# Changing a nanobody against a YafQ family toxin

The target is a type II toxin-antitoxin system YafQ family toxin from Verrucomicrobiota.

Target sequence: MRRLVRTSQFKRDFKKRILIAADEVALADVLDRLVAGAPFEPRHRDHSVKGTRDRIRDCHVKSDLVLLYQIEGDIVILRRLGTHSDLFE

Starting nanobody, numbered sequentially like the target: QVQLQESGGGLVQAGGSLRLSCAASGGISWISAMAWFRQAPGKAREFAAGIIIRNGRTDYEDSVKGRFTISRDNAKNTMYLQMNSLKPEDTAVYYCAADAIGDDDEEIREEDMYYWGKGTQVTVSS

Computed backbone of the complex, before any changes:
């Protein structure tokens, strides 16, 4: 099982975003899958972020809630959390 | 949503004991640390005691070491603070707090606490 590690920017993103109960459930599901090494569903649209190193991945927690993460051995680095606009514009 | 509910505060004479409880509900699987902070009248809020969920490590503010004991019941997702040998200077509002997500820190910091209870008053009279 993997461990979750947060960047400073993720901590700020998380605190700035007020999560509703449905968002928390969806985020918990994604994080549980990352910890367990379980596959994502097609709706997560998990993929590498283009134009950067291919080690950073984009997962759609919900339609407009994106997690940017990276796997380094047994560690999942949580890098960003926010809307697509927040993260890419 | 994670919610924290404190109980067990009250009025006690110096030298007495109280046990505070903090029940956590909601997204429990991602809580990584829990702690008690306290705020005395006219003072800044300060760390009192904390516990790391992954490994059970505890930490205490110096003035409470040996008198306060933090513990957690994993089955009930409840944190306890046993406060013995209470002194008037322990009078404060005690807040339960929790950090979420990640094992990246071995330190418990107030600025990292994401979830907070509403607080419970502890009053120690002479």
């Amino acid at each position: 099982m993997r461990r979750l590690v947060r960047t400073s920017q993720f901590k700020r993103d998380f605190k700035k975003r007020i999560l509703i109960a449905a968002d928390e459930v969806a985020l918990a599901d994604v994080l549980d899958r990352l910890v367990a090494g379980a596959p994502f569903e097609p709706r997560h649209r998990d993929h590498s972020v283009k134009g950067t190193r291919d080690r950073i991945r984009d997962c759609h927690v919900k339609s407009d809630l994106v997690l940017l993460y990276q796997i380094e051995g047994d560690i999942v680095i949580l890098r960003r959390l926010g809307t697509h606009s927040d993260l890419f514009e | 949503q994670v919610q924290l509910q404190e109980s067990g505060g009250g009025l006690v004479q110096a030298g007495g004991s109280l046990r505070l409880s903090c029940a956590a509900s909601g997204g429990i699987s991602w809580i990584s640390a829990m702690a008690w902070f306290r705020q005395a009248p006219g003072k800044a809020r300060e760390f009192a005691a904390g516990i790391i969920i992954r490994n059970g490590r505890t930490d205490y503010e110096d003035s409470v070491k040996g008198r306060f004991t933090i513990s957690r019941d994993n089955a009930k997702n409840t944190m306890y603070l046993q406060m013995n040998s209470l002194k008037p200077e322990d009078t404060a509002v005690y807040y339960c707090a929790a950090d979420a997500i990640g094992d990246d820190d071995e330190e418990i910091r107030e600025e990292d606490m994401y979830y907070w209870g509403k607080g419970t008053q502890v009053t120690v009279s002479s």

All structures and binding effects here, however plausible, are computed rather than measured.

## Trial 1: G102T+M113R+Y115R

Each trial is compared with the best design so far, the reference, initially the starting nanobody. In its CDR3 loop, Gly102 grazes target Leu4, Val5 and Arg6, Met113 grazes target Lys15, and Tyr115 grazes target Phe14 and Glu24.

The thing to know about these changes is that they greatly weaken the predicted interaction. The variant cannot be placed reliably, though added positive charge near target Lys15 may contribute.

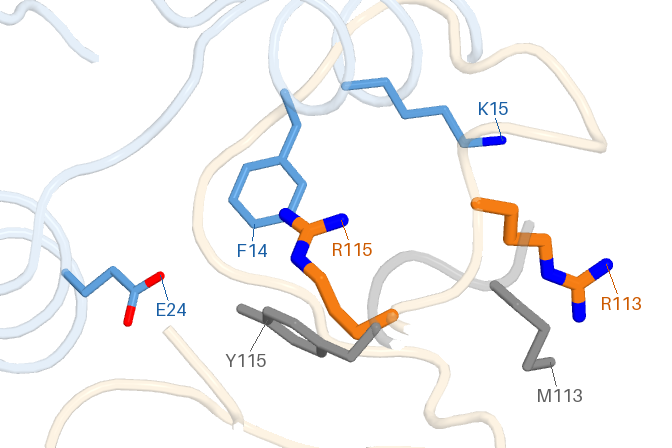
M113R+Y115R, laid onto the reference pose near target Phe14, Lys15 and Glu24, with old side chains gray, new ones orange and target residues blue. The close-ups each come from a single predicted structure, whose polar contacts are dashed; the text counts only contacts that most of the models share.

## Trial 2: D112Q+Y114V

Binder Asp112 forms a salt bridge with target Lys11, while binder Tyr114 rests against target Phe14 and Lys15.

Consequence of the pair: predicted binding is roughly preserved, and the reference stays. Gln112 loses the bridge and Val114 keeps only the Phe14 contact. A new salt bridge from binder Glu106 to target Arg6 may compensate.

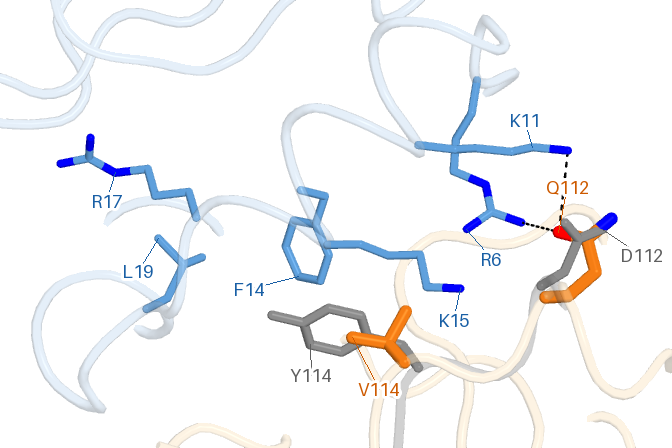
D112Q+Y114V near target Arg6, Lys11, Phe14 and Lys15.

## Trial 3: D104R+D105S+Y114R

Binder Asp104 lies against target Val5, Asp105 has no lasting contact, and Tyr114 covers target Phe14 and Lys15.

These changes on the target: probable impairment. No dependable pose emerges. Trading acids for arginines and a serine plausibly suits this basic surface poorly.

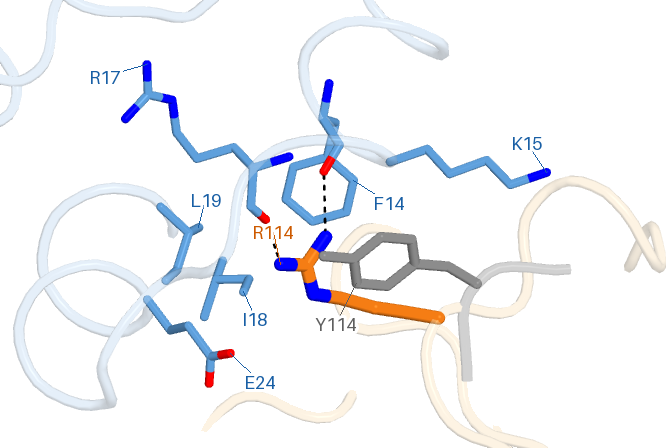
Y114R near target Phe14, Lys15 and Arg17.

## Trial 4: D103S+E111R

Binder Asp103 brushes target Leu4, and binder Glu111 hydrogen-bonds through its backbone to target Lys15.

The pair strengthens the predicted interaction and becomes the reference. Ser103 settles against target Val5, and Arg111 keeps the backbone bond. Binder Trp30 reaches target Leu4, while binder Asp105 and Glu106 form salt bridges with target Arg3 and Arg6, respectively. The loop may sit better overall.

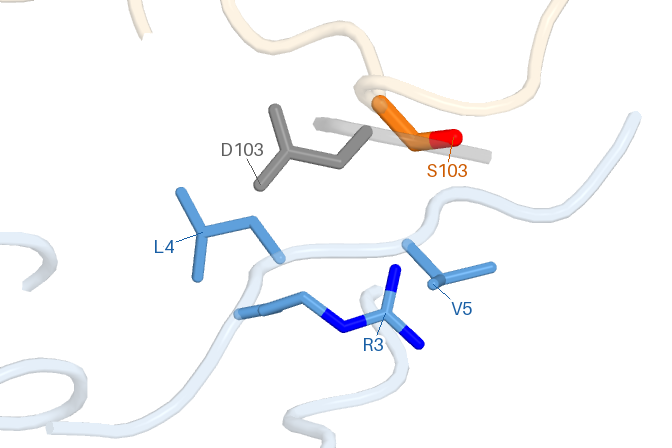
D103S near target Arg3, Leu4 and Val5.

## Trial 5: R111P+Y114Q

Binder Arg111 holds the backbone bond to target Lys15. Binder Tyr114 contacts target Phe14 and Lys15 and hydrogen-bonds to the backbone of target Arg17.

Consequence of the pair: much weaker predicted binding. The pose is uncertain, but proline may distort the loop, and glutamine offers Phe14 little hydrophobic surface.

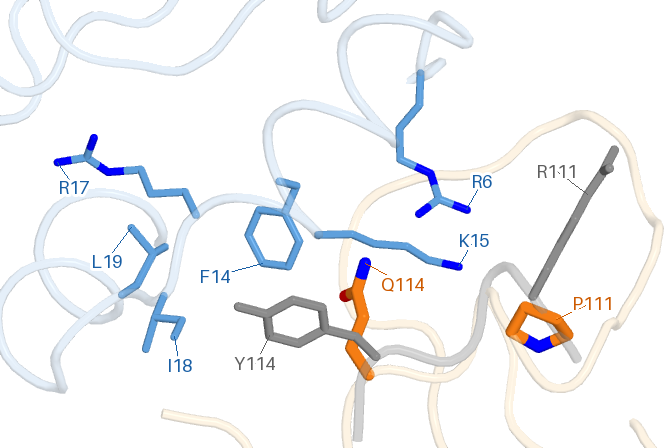
R111P+Y114Q near target Phe14, Lys15 and Arg17.

## Trial 6: G27K+W30F+S103F

In CDR1, Gly27 skims target Glu24, while Trp30 lies across target Leu4, Ala28, Leu31, Asp32 and Val35, hydrogen-bonding to Asp32 and the Ala28 backbone. Binder Ser103 meets target Val5.

These changes on the target: probable severe impairment. The model finds no convincing arrangement. Phenylalanine lacks tryptophan's hydrogen-bond donor at 30 and may be too bulky at 103.

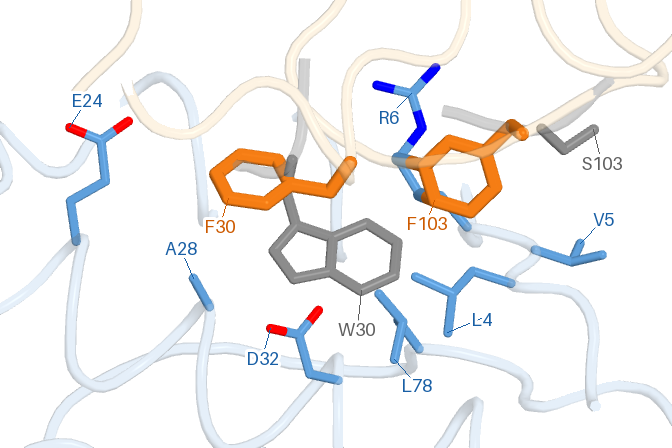
W30F+S103F near target Leu4, Val5, Ala28 and Asp32.

## Trial 7: I101V+D105N+Y114T+Y115I

Binder Ile101 nestles among target Phe10, Phe14, Leu27 and Leu31. Binder Asp105 pairs with target Arg3, Tyr114 contacts target Phe14, Lys15 and Arg17, and Tyr115 hydrogen-bonds to target Glu24.

The thing to know here is that the predicted interaction weakens sharply. With no trustworthy pose, the cause is unclear, though each change shrinks or neutralizes a contacting side chain.

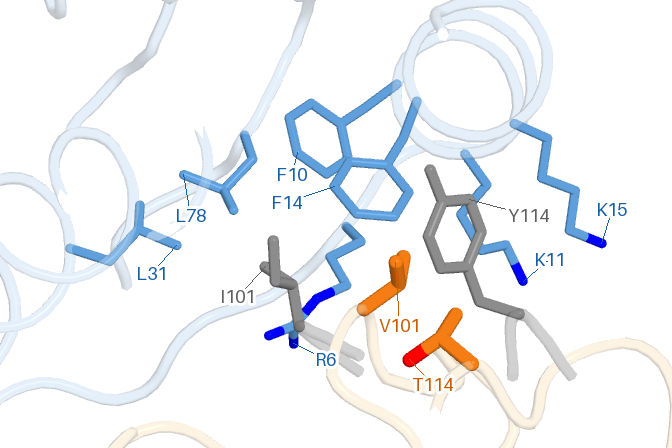
I101V+Y114T near target Phe10, Phe14, Lys15 and Leu31.

## Trial 8: S29R+W30Y+I52V+A100V

Binder Ser29 grazes target Ala28, Trp30 spans target Leu4 and the helix around Asp32, and Ile52 in CDR2 has no steady contact. Binder Ala100 touches target Phe14 and bonds through its backbone to target Arg6.

Consequence of these changes: stronger predicted binding, and a new reference. Arg29 forms a salt bridge with target Asp32. Tyr30 keeps most of the packing and hydrogen-bonds to Asp32 and the backbones of target Leu31 and Asp32. Val100 retains alanine's contacts, and Val52 makes none. The grip on Asp32 may outweigh the loss of salt bridges from binder Asp105 to target Arg3 and binder Glu106 to target Lys11.

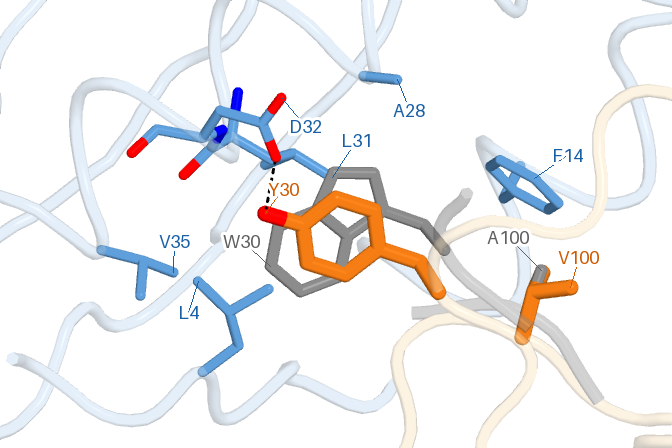
W30Y+A100V near target Leu4, Phe14, Leu31 and Asp32.

## Trial 9: D99E+E106R+Y114R

Binder Asp99 and Glu106 both form salt bridges with target Arg6, and binder Tyr114 lies on target Phe14 and Lys15.

These changes on the target: probable heavy impairment. Placement is unreliable, but the new arginines could be repelled by target Arg6 and Lys15.

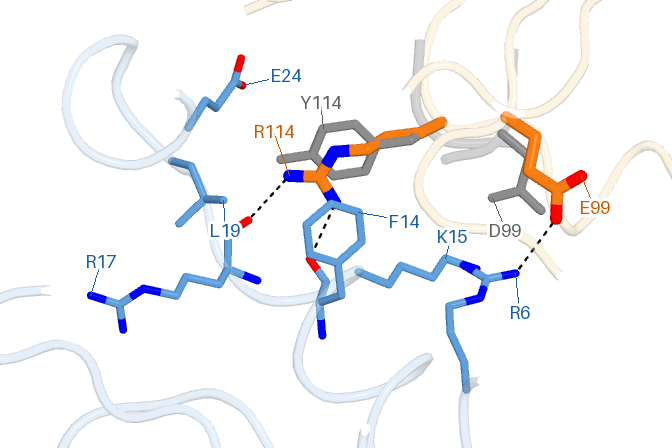
D99E+Y114R near target Arg6, Phe14 and Lys15.

## Trial 10: S103R+Y114L

Binder Ser103 lightly touches target Leu4 and Val5, and Tyr114 rests on target Phe14 and Lys15.

The pair greatly weakens the predicted interaction. Yet Leu114 keeps both partners, Arg103 still brushes Val5, and binder Ile101 gains target Leu78. The contacts do not explain the loss.

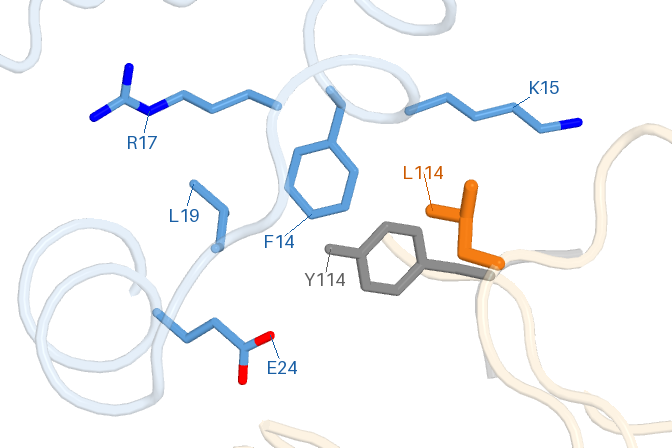
Y114L near target Phe14 and Lys15.

## Trial 11: R111L+D112E

Binder Arg111 makes its backbone bond to target Lys15, and Asp112 pairs with target Lys11.

Consequence of the pair: weaker predicted binding. Leu111 loses that bond, and the longer Glu112 switches to Lys15. Binder Ile101 gains contacts with target Arg6, and Tyr114 bonds to the target Lys11 backbone, suggesting that the loop shifts into a less favorable position.

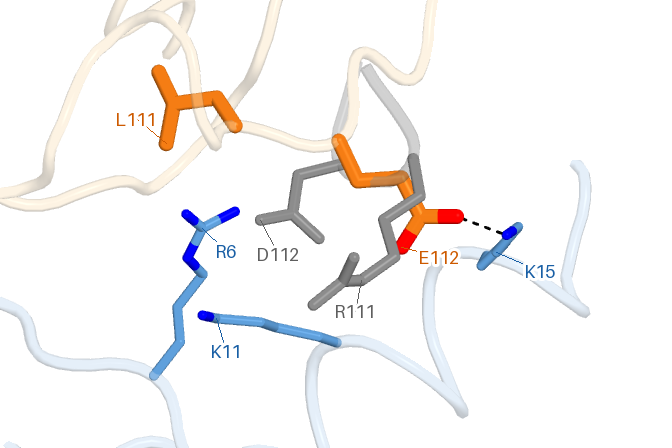
R111L+D112E near target Arg6, Lys11 and Lys15.

## Trial 12: I28T+I101Y+R111E

Binder Ile28 has no stable contact, Ile101 sits against target Phe10, Phe14 and Leu31, and Arg111 bonds to target Lys15.

These changes on the target: probable improvement, so they are carried forward. Tyr101 also reaches target Leu27, perhaps filling the hydrophobic patch better. The restored Glu111 keeps the backbone bond, and Thr28 stays clear of the target.

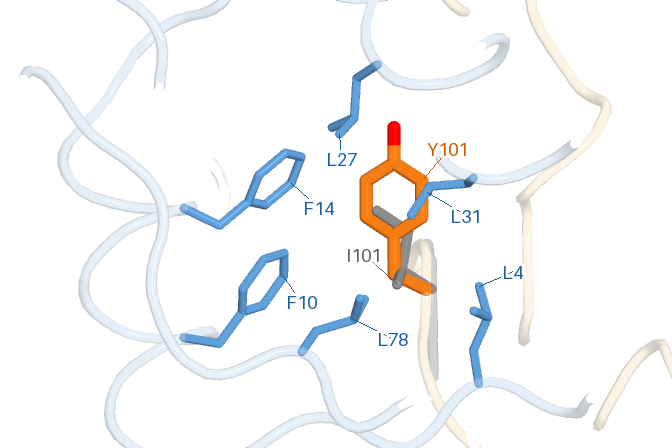
I101Y near target Phe10, Phe14, Leu27 and Leu31.

## Trial 13: D99E+E106V

Binder Asp99 and Glu106 share target Arg6 as their salt-bridge partner.

The thing to know about this pair is that it weakens the predicted interaction considerably. Glu99 keeps its bridge, but Val106 loses contact, and binder Ser103 leaves target Val5. The missing acid may cost more than binder Tyr30 and Tyr101 gain through added contacts with target Asp32 and Arg6.

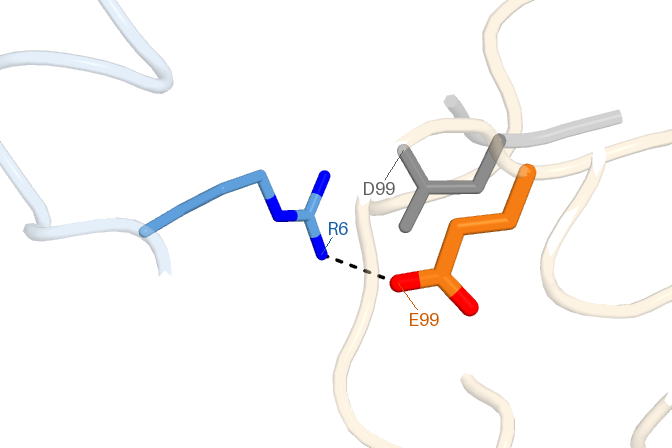
D99E beside target Arg6.

## Trial 14: D99E+Y101I+S103V

Binder Asp99 pairs with target Arg6, Tyr101 covers the hydrophobic patch, and Ser103 meets target Val5.

Consequence of these changes: far weaker predicted binding. Glu99 retains the bridge, Ile101 loses target Phe10 and Leu27, and Val103 moves to target Leu4. Binder Gln1 loses its bond to the target Leu19 backbone. Poorer filling of the patch is one plausible cause.

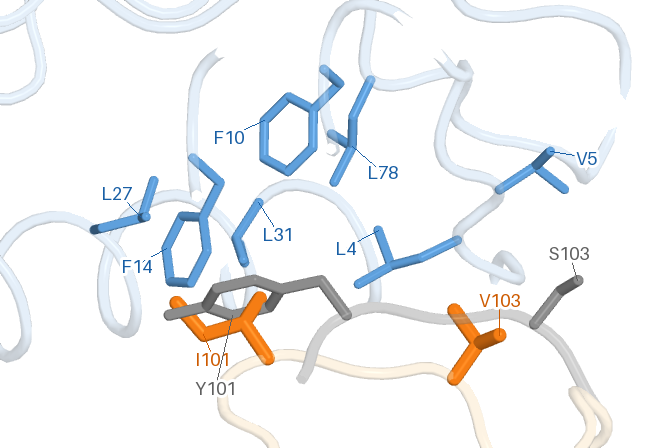
Y101I+S103V near target Leu4, Phe10, Phe14 and Leu27.

## Trial 15: I31V+R54G+S103G

Binder Ile31 makes no persistent contact, Arg54 in CDR2 presses against the like-charged target Arg3, and Ser103 lies on target Val5.

These changes on the target: probable improvement, giving a new reference. Val31 and Gly54 make no steady contacts, and Gly103 only grazes target Leu4. Relief of repulsion from Arg3 is a likely reason, though no trial isolates it.

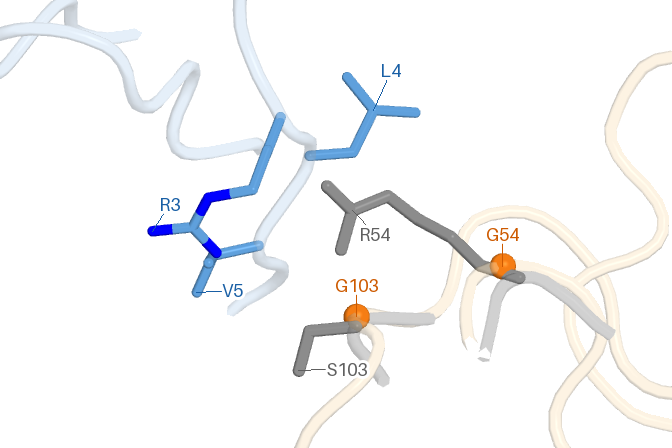
R54G+S103G near target Arg3, Leu4 and Val5.

## Trial 16: Y101F+G102D

Binder Tyr101 contacts target Phe10, Phe14, Leu27 and Leu31, while Gly102 skims target Leu4 and Arg6.

The pair strongly weakens the predicted interaction. Asp102 gains a salt bridge with Arg6, and binder Glu106 gains one with target Lys11. However, Phe101 loses Phe10, Glu106 stops packing against Arg6, and binder Gln1 leaves target Ala21. A side chain at 102 may displace the loop.

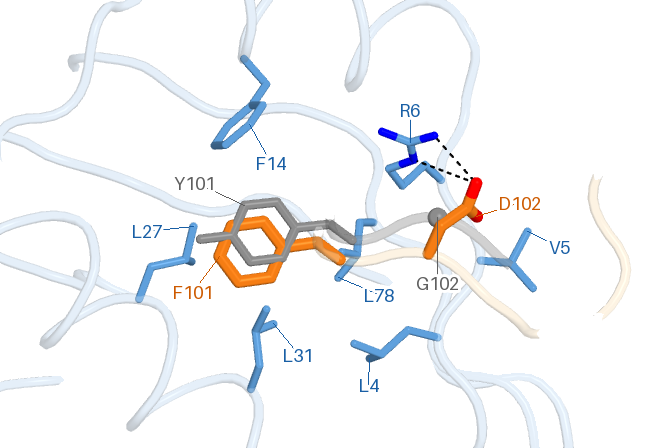
Y101F+G102D near target Arg6, Phe14, Leu27 and Leu31.

## The final design

The best design comes from trial 15 and carries I28T+S29R+W30Y+I31V+I52V+R54G+A100V+I101Y+D103G. Its modelled interface is confident, and its predicted binding is far better than the starting nanobody's.

Final sequence: QVQLQESGGGLVQAGGSLRLSCAASGGTRYVSAMAWFRQAPGKAREFAAGIVIGNGRTDYEDSVKGRFTISRDNAKNTMYLQMNSLKPEDTAVYYCAADVYGGDDEEIREEDMYYWGKGTQVTVSS

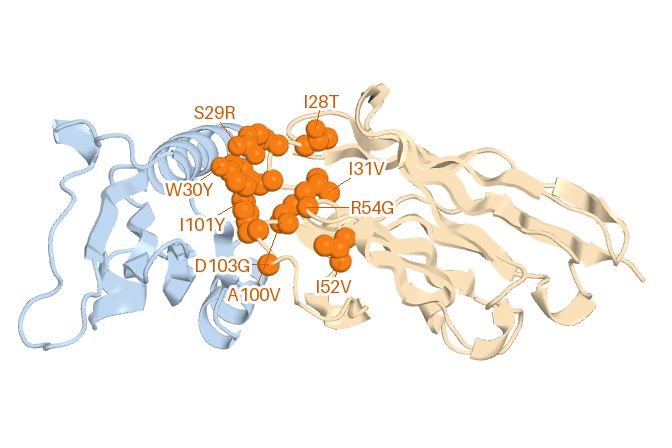
The final complex, with the target pale blue, the binder pale orange and side chains differing from the start as orange spheres.

## What this target wants

The predictions favor hydrophobic cover for target Phe10, Phe14, Leu27 and Leu31, supplied by binder Tyr101, with Val100 and Tyr114 also against Phe14. They favor acids at binder 99 and 106 for target Arg6, and at 112 for target Lys11, although Gln112 is tolerated alongside Val114. Target Asp32 suits binder Arg29 and a hydrogen-bonding aromatic at 30. Binder Gln1 and Tyr115 hold target Glu24, while either glutamate or arginine at 111 keeps the backbone bond to target Lys15.

The predictions also favor glycine at binder 102 and serine or glycine at 103. They suggest avoiding positive side chains facing target Arg3 or Arg6, proline or leucine at binder 111, and polar or charged replacements for Tyr114. Glutamate at 99 appears only in much poorer designs. Because changes always come in groups, each preference remains an inference.